The target is an HPt domain-containing protein from Oceanospirillaceae.

Target sequence: MSKLHNPSVVDNLKQLIGEEKFSIILSSSRASLEGILSELKTAYTSADHETMRRAAHSIKSSVGNYGADPVSQKAEELEHKYKAQDIANAATEIEELSQLVQALLVELEEYL

Starting minibinder: SDKVEKLLKMLNPKQQKTLIKLTEVFRKNGNDFESEEFQKAYEKAEKEINPILAGIIKVVLED

Predicted starting complex, target first:
Amino acid sequence: MSKLHNPSVVDNLKQLIGEEKFSIILSSSRASLEGILSELKTAYTSADHETMRRAAHSIKSSVGNYGADPVSQKAEELEHKYKAQDIANAATEIEELSQLVQALLVELEEYL
Amino acid sequence: SDKVEKLLKMLNPKQQKTLIKLTEVFRKNGNDFESEEFQKAYEKAEKEINPILAGIIKVVLED
């Protein structure tokens, strides 16, 4: 199965900060990413395009810490669409991004 | 020290600049995460790079 994260990046990070601190960072990552996804969903219901763009950008940047290119590329695509106020398919796109983020977090839990 | 240098090698130039700034502010303020100057710099870093990487930097500074 293809990995959503980059194993070299995550291995280097875990070696740098140790297992206990990595566990803390991963827990914080889950909270942060879930909060940003919730903010993105709320912004969509109120057609707040700038908040949608900003939230997509934050997800892109945050998952980049794990070398998660497939997830960050999807988030970047949505950042550009929402900057252009292209939200016709946003309900589906946000759900797809949410599923990718959750799958990434599940993969990273294997390093615990 | 060694962990900061190792983290620097994992980062792009913009992220490196932020790591250097946070390290400088931290040490200038007596290695105190609760100092006002550090808290302001940390909040700025969260916006400039991202909260997760800012958190990683903070963990590295704890050593």
């Amino acid at each position: 199965m293809s990995k959503l994260h980059n194993p070299s990046v995550v291995d280097n990070l875990k070696q740098l900060i140790g297992e206990e601190k990595f566990s803390i960072i991963l827990s914080s990552s889950r909270a942060s990413l879930e909060g940003i996804l919730s903010e993105l969903k709320t912004a969509y219901t109120s057609a707040d395009h700038e908040t949608m763009r900003r939230a997509a950008h934050s997800i892109k940047s945050s998952v980049g810490n794990y070398g998660a290119d497939p997830v960050s590329q999807k988030a970047e695509e949505l950042e550009h669409k929402y900057k252009a106020q292209d939200i016709a398919n946003a309900a589906t796109e946000i759900e797809e991004l949410s599923q990718l983020v959750q799958a990434l977090l599940v993969e990273l839990e294997e390093y615990l | 020290s060694d962990k900061v240098e190792k983290l620097l090698k994992m980062l792009n130039p913009k992220q490196q600049k932020t790591l250097i700034k946070l390290t400088e502010v931290f040490r200038k303020n007596g290695n105190d995460f609760e100092s006002e100057e550090f808290q302001k710099a940390y909040e700025k870093a969260e916006k400039e790079i991202n909260p997760i990487l800012a958190g990683i930097i903070k963990v590295v500074l704890e050593d």

Every structure and binding outcome here is a computational prediction, and none comes from an assay.

Round 1 substitutes Met10Phe in the binder's first helix, where the methionine rests against target Asn12 and Leu13. Met10Phe is worth a look, because it impairs predicted binding. The phenylalanine keeps Asn12 but loses Leu13, perhaps because a rigid ring cannot follow the surface as the flexible methionine does.

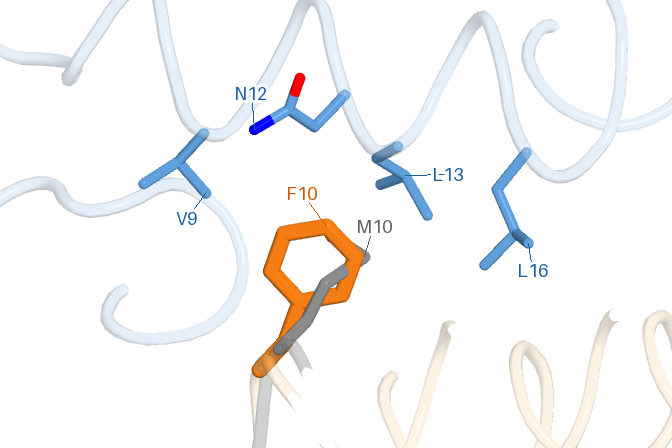
Met10Phe beside target Val9, Asn12, Leu13 and Leu16, with the old side chain in gray, the new one in orange and target residues in blue. Throughout, dashed lines are the polar contacts of just the one model drawn; the text counts only contacts that most of the models share.

Round 2 tries Ile56Val in the fourth helix, shortening a side chain that lies against target Leu13 and Ile25. With Ile56Val, the binder is predicted to rank far below the working design, which is still the starting sequence. No reliable placement on the target emerges. This particular design may have too little other support to spare any hydrophobic contact there.

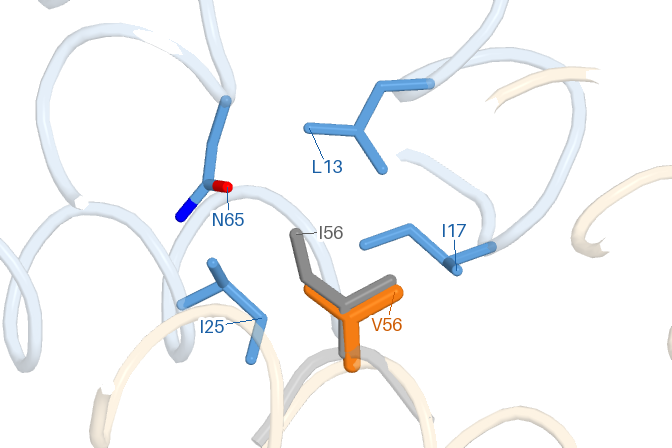
Ile56Val with target Leu13, Ile17, Ile25 and Asn65.

Round 3 combines Leu7Thr, Ile52Leu and Leu53Met. Binder Leu7 contacts target Leu16, while in the fourth helix Ile52 sits against target Ser29, Leu33, Ser62 and Asn65, and Leu53 only grazes Asn65. Modeling suggests that the combination greatly loosens binding relative to the working design. The complex is too uncertain to read contacts from. Threonine offers Leu16 less nonpolar surface, but no single substitution can be assigned the loss.

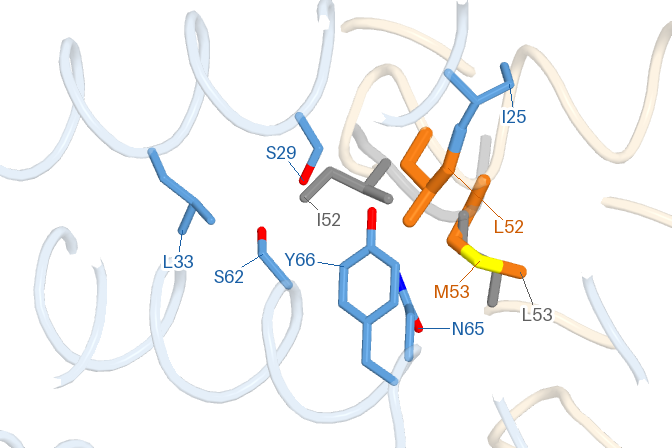
Ile52Leu and Leu53Met with target Ile25, Ser29, Leu33, Ser62, Asn65 and Tyr66.

Round 4 makes Ile52Arg alone, replacing the side chain that meets target Ser29, Leu33, Ser62 and Asn65. Ile52Arg is predicted to strongly disfavor complex formation, and the binder finds no dependable docking position. Arginine is long and charged, and those target residues offer no acidic partner, so it probably fits this patch poorly.

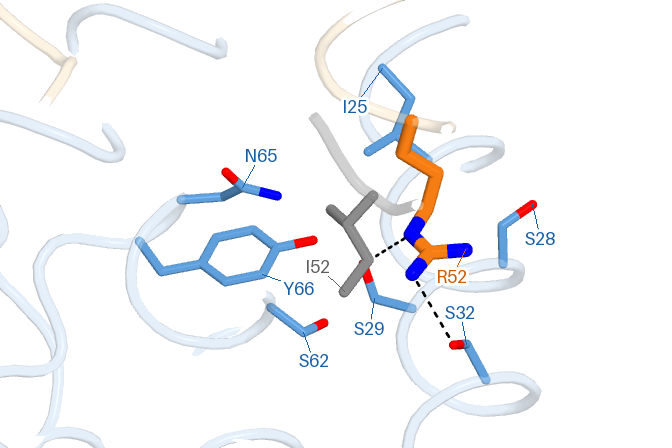
Ile52Arg among target Ile25, Ser28, Ser29, Ser32, Ser62, Asn65 and Tyr66.

Round 5 tests Ile49Tyr at the end of the third helix, where the isoleucine's backbone hydrogen-bonds to target Ser61. Scoring Ile49Tyr predicts poorer binding. The tyrosine only brushes target Ser58 and Ser61, and the backbone bond is gone. Binder Gln15 gains a hydrogen bond to target Asn65, but binder Asn50 loses one to Ser61 and binder Val60 leaves target Leu16. Changes this widespread suggest that the larger ring shifts how the binder sits.

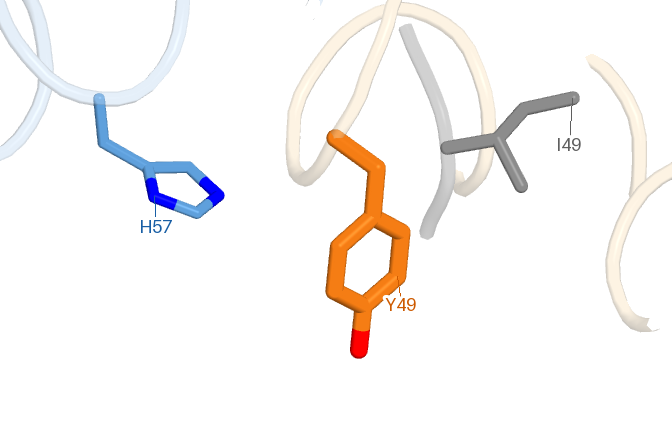
Ile49Tyr with target His57.

Round 6 introduces Leu53Gln, at the leucine that makes only glancing contact with target Asn65. Note on Leu53Gln: predicted binding goes down sharply. The model cannot settle on a bound arrangement. So faint a contact does not explain the size of the drop; the leucine may instead help hold the binder's own helices in place.

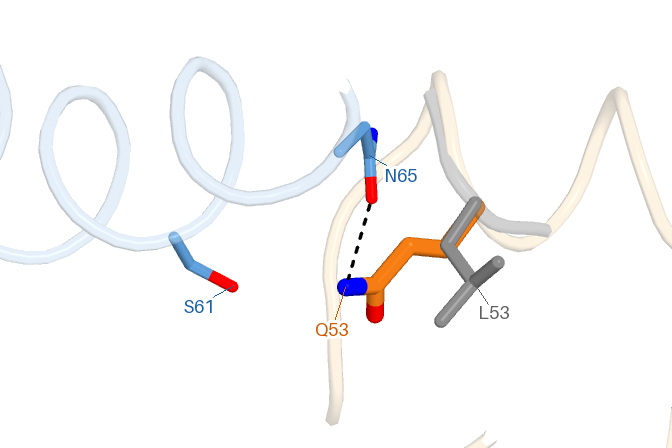
Leu53Gln near target Ser61 and Asn65.

Round 7 puts Leu53Phe at the same position on the fringe of target Asn65, this time keeping the side chain hydrophobic. Leu53Phe is worth a look, because it severely impairs modeled binding. The phenylalanine skims Asn65 just as leucine does, so the contacts give no explanation. Together with the glutamine result, this suggests that leucine's size and shape matter as well as its nonpolar character.

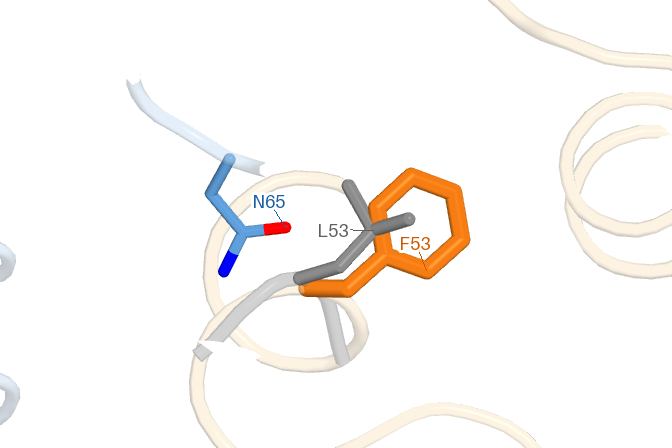
Leu53Phe beside target Asn65.

Round 8 joins Lys3Arg, Leu7Phe and Ile52Leu. Binder Lys3 and Leu7 both lean on target Leu16 from the first helix, and Ile52 contacts target Ser29, Leu33, Ser62 and Asn65. With these substitutions, the binder is expected to rank far below the working design. Its position on the target is unresolved. Larger side chains might crowd Leu16, though Ile52Leu, shared with round 3, is also a candidate.

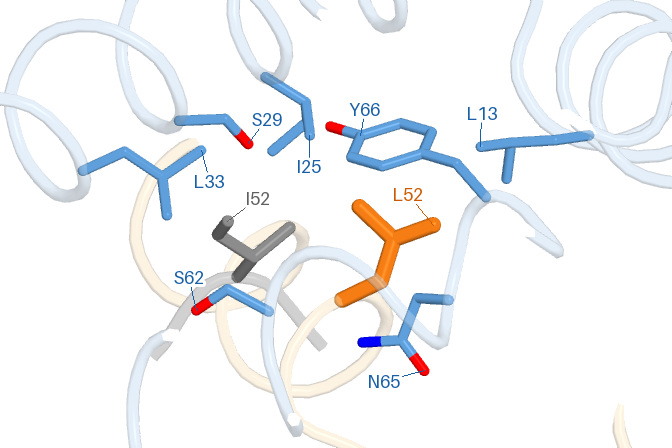
Ile52Leu with target Leu13, Ile25, Ser29, Leu33, Ser62, Asn65 and Tyr66.

Round 9 applies Met10Tyr, Asn50Leu and Pro51Gln. Binder Met10 touches target Asn12 and Leu13, and Pro51, at the start of the fourth helix, just reaches target Ser32. Asn50, in the preceding loop, hydrogen-bonds to target Asn65 and to the side chain and backbone of Ser61, and also lies against Ser62. The prediction is that this set loosens binding greatly versus the working design. No trustworthy complex results. Leucine cannot reproduce asparagine's side-chain hydrogen bonds, a plausible cost, but the other substitutions may contribute too.

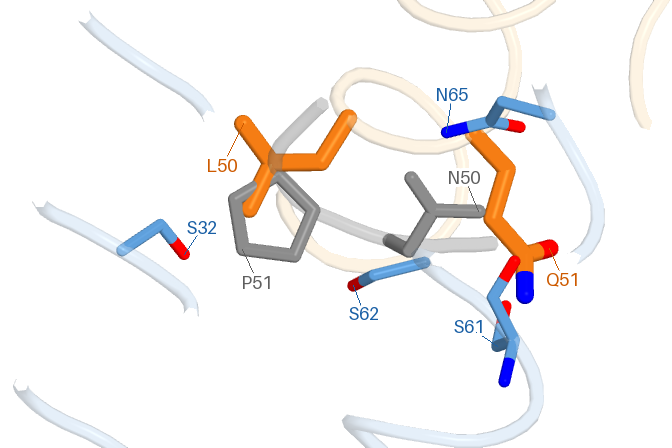
Asn50Leu and Pro51Gln, laid onto the earlier design's pose, with target Ser32, Ser61, Ser62 and Asn65.

Round 10 makes Gly55Lys in the fourth helix, where the glycine hardly reaches target Ile25. Gly55Lys is predicted to favor complex formation. The lysine now lies against Ile25, likely using the nonpolar stretch of its side chain to cover a surface that glycine leaves open. Replacing glycine may also steady the helix. Gly55Lys is carried into the working design.

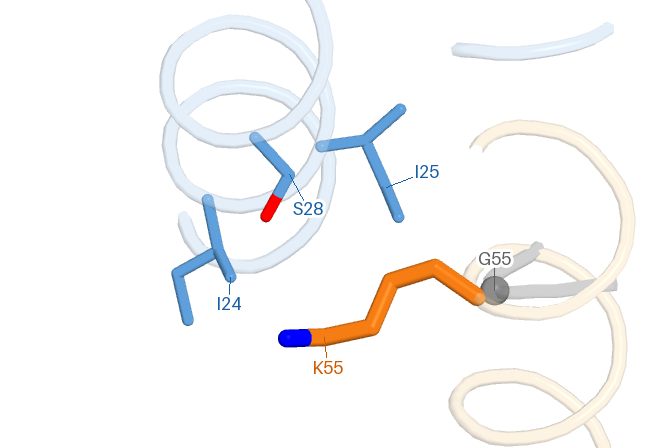
Gly55Lys with target Ile24, Ile25 and Ser28.

Round 11 combines Asn50Gln, Ile52Phe and Leu53Pro. Binder Asn50 hydrogen-bonds to target Ser61 and Asn65, Ile52 contacts target Ser29, Ser32, Leu33, Ser62 and Asn65, and Leu53 lightly touches Asn65. Scoring the trio predicts much poorer binding, with no credible bound structure. Proline could distort the helix, glutamine could overshoot its hydrogen-bond partners, and phenylalanine could be too bulky. This round cannot separate those possibilities.

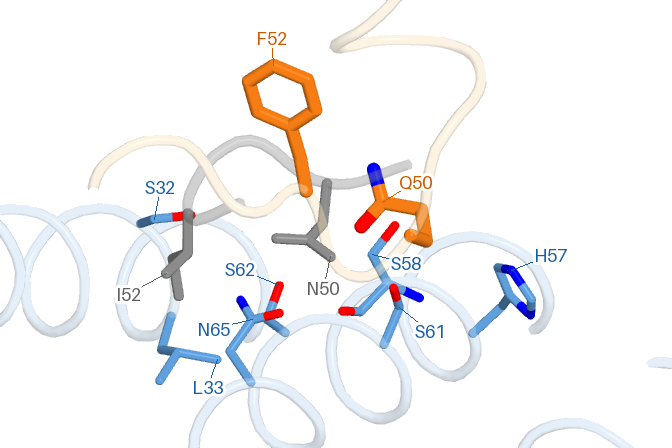
Ile52Phe and Asn50Gln, laid onto the earlier design's pose, with target Ser32, Leu33, His57, Ser58, Ser61, Ser62 and Asn65.

Round 12 tries Val59Ile toward the end of the fourth helix, where the valine meets target Ile17, Lys21 and Ile25. Note on Val59Ile: computed binding goes up. Isoleucine keeps the same partners, and its extra carbon probably fills the space among them more fully. Farther along the interface, binder Ile52 gains target Ser28, while binder Asn50 and Ile52 both leave target Ser62, suggesting a small shift in seating. Val59Ile joins Gly55Lys in the working design.

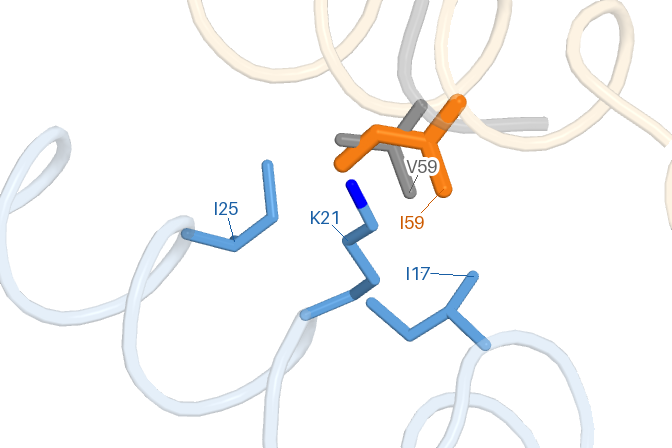
Val59Ile against target Ile17, Lys21 and Ile25.

Round 13 brings together Leu19Ala, Phe33Ala and Ile52Val. Binder Leu19, in the second helix, and Phe33, in a loop, have no consistent contact with the target, while Ile52 now lies against target Ser28, Ser29 and Ser32. The combination is worth a look, because it improves predicted binding. Neither alanine makes a lasting target contact, and Val52 sits against Ile25 and Ser28. Binder Lys6 loses its contact with target Leu16, and binder Glu62 loses its salt bridge to target Lys21. The compact valine may seat the helix better against Ile25, but the alanines could act through the fold, so the gain belongs to the set. All three are carried forward.

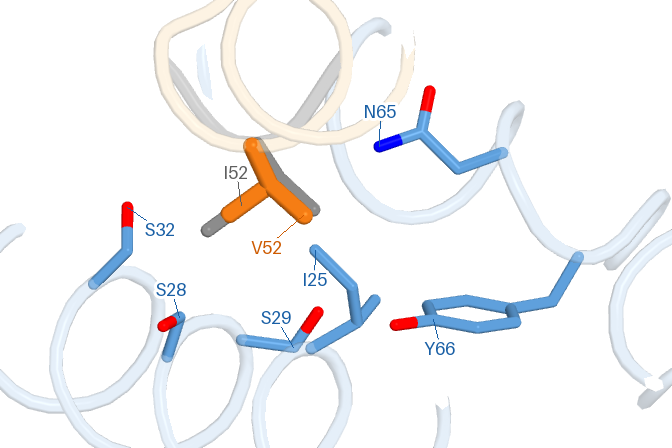
Ile52Val with target Ile25, Ser28, Ser29, Ser32, Asn65 and Tyr66.

Round 14 tests Asn50Tyr, replacing the loop residue that hydrogen-bonds to target Ser61 and Asn65. With Asn50Tyr, the binder is predicted to rank far below the working design. The tyrosine rests on target Ser62 without making those bonds, and binder Lys3 loses a hydrogen bond to the backbone of target Leu16. A large ring seems unable to stand in for a short amide on this polar surface.

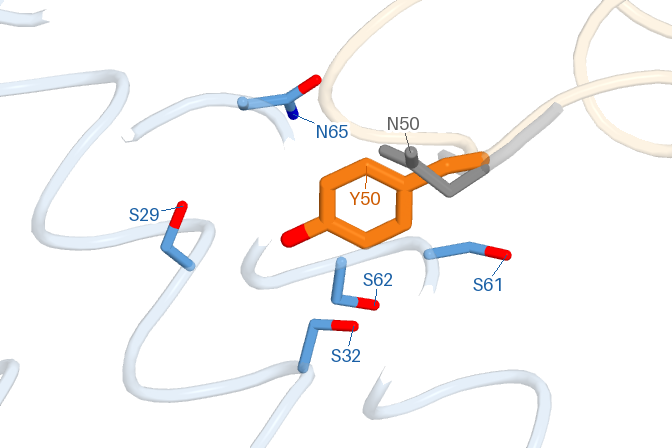
Asn50Tyr with target Ser29, Ser32, Ser61, Ser62 and Asn65.

Round 15 makes Leu53Tyr, where the leucine still only grazes target Asn65. The modeled complex suggests that Leu53Tyr greatly loosens binding versus the working design. The tyrosine contacts Asn65 and hydrogen-bonds to its side chain and to the backbone of target Gly64 and Asn65. However, binder Asn50 loses its bonds to Asn65 and the Ser61 backbone, and binder Val52 leaves target Ile25. The new bonds appear to come at the expense of better ones. Like glutamine and phenylalanine, tyrosine may disturb an arrangement that leucine supports.

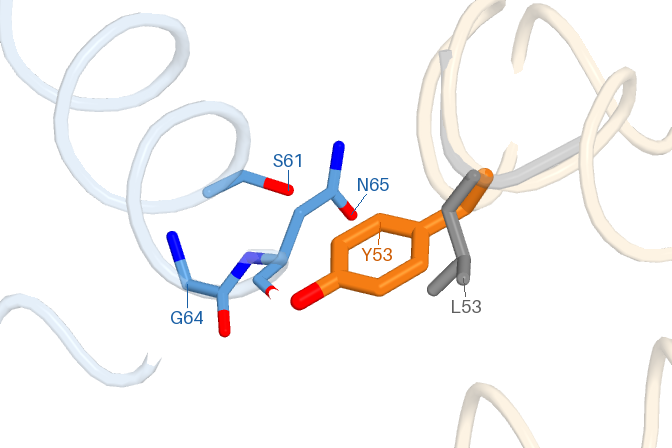
Leu53Tyr beside target Ser61, Gly64 and Asn65.

Round 16 tries Val52Leu, enlarging the side chain that contacts target Ile25 and Ser28. Val52Leu is expected to disfavor complex formation. Leucine lies against target Ser28, Ser29 and Ser32 and no longer touches Ile25. Exchanging a hydrophobic partner for small polar ones is the likely cost, which supports a compact residue here.

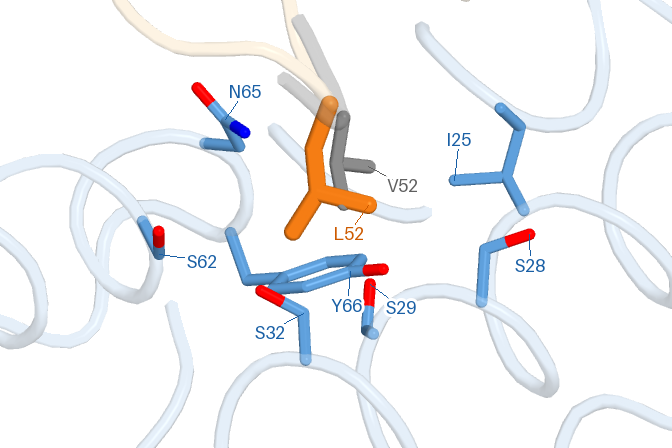
Val52Leu among target Ile25, Ser28, Ser29, Ser32, Ser62, Asn65 and Tyr66.

Round 17 introduces Asn50Gly, removing the side chain that bonds to target Ser61 and Asn65. Scoring Asn50Gly predicts poorer binding. Glycine keeps no stable hold on the target, binder Ile49 loses its backbone bond to Ser61, and binder Val52 loses target Ile25. Since both a larger and a smaller residue fare worse, asparagine's hydrogen bonds probably anchor the loop and position its neighbors.

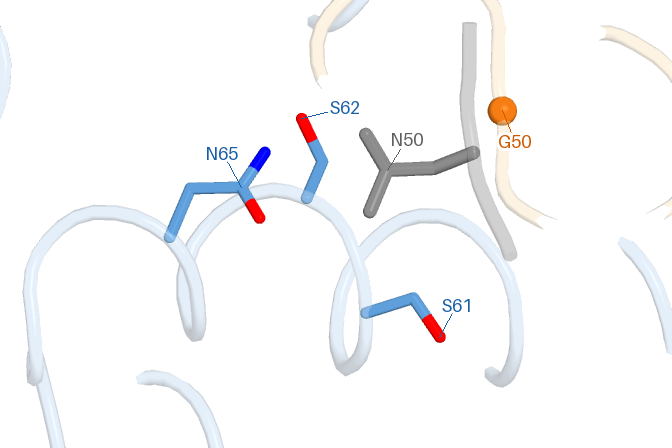
Asn50Gly near target Ser61, Ser62 and Asn65.

Round 18 repeats Ile56Val on the current working design, where the isoleucine still contacts target Leu13 and Ile25. Note on Ile56Val: predicted binding stays about where it is. Valine keeps both partners, in contrast to the large loss in round 2. The substitutions adopted since then may give the helix enough support to tolerate a shorter side chain. The working design retains Ile56.

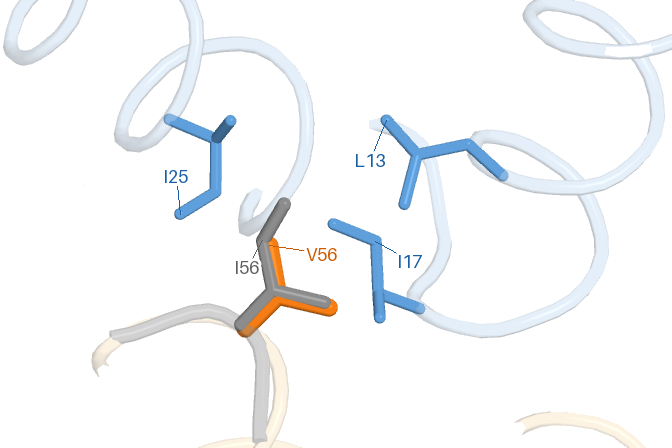
Ile56Val with target Leu13, Ile17 and Ile25.

Round 19 tests Ile59Met, at the isoleucine that lies against target Ile17, Lys21 and Ile25. Ile59Met is worth a look, because it hardly moves predicted binding. Methionine keeps Lys21 and Ile25 but exchanges Ile17 for target Ile24, and binder Asp63 gains a salt bridge to Lys21. These gains and losses seem to balance, and Ile59 stays.

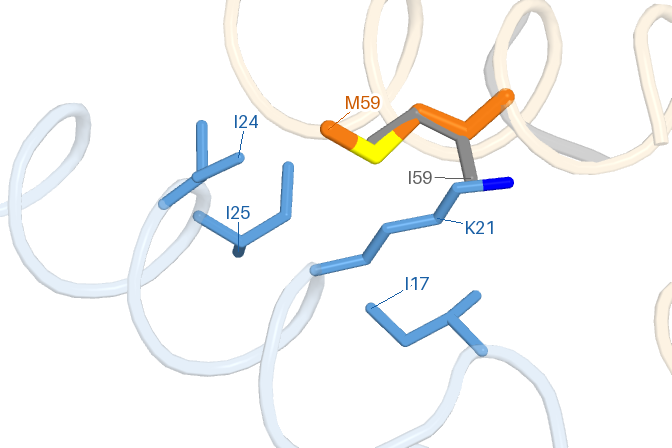
Ile59Met with target Ile17, Lys21, Ile24 and Ile25.

The best design overall is the one from round 13, carrying Leu19Ala, Phe33Ala, Ile52Val, Gly55Lys and Val59Ile. It is predicted to bind far better than the starting design, and its interface is modeled with confidence.

Final minibinder: SDKVEKLLKMLNPKQQKTAIKLTEVFRKNGNDAESEEFQKAYEKAEKEINPVLAKIIKIVLED

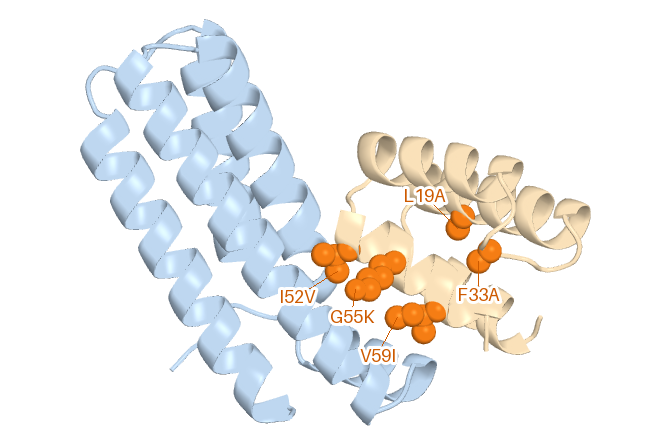
The whole final complex, with the target in pale blue, the binder in pale orange and the side chains that differ from the start as orange spheres.

The predictions favor a binder that covers the target's hydrophobic Leu13, Leu16, Ile17 and Ile25 with aliphatic side chains. The binder's fourth helix does much of this, with a compact valine at 52 against Ile25, isoleucine or valine at 56 against Leu13 and Ile25, isoleucine or methionine at 59 against Lys21 and Ile25, and Val60 against Leu16. Valine at 56 is tolerated only in the later design. Lysine at 55 is preferred to glycine, and in the final model it both covers Ile25 and hydrogen-bonds to target Ser28. From the first helix, Lys3 and Leu7 meet target Leu16, with Lys3 also bonding to its backbone, and a flexible Met10 spans target Asn12 and Leu13.

At the polar patch formed by target Ser61 and Asn65, the predictions favor binder Asn50 for its short hydrogen-bonding amide, next to Ile49 and its backbone bond to Ser61. They also favor keeping binder Leu53, despite its minimal contact with the target. They argue against aromatic rings at binder positions 10, 49, 50 and 53, against glycine at 50 and glutamine at 53, and against leucine or arginine at 52. New hydrogen bonds are not predicted to help when they displace the Asn50 anchor.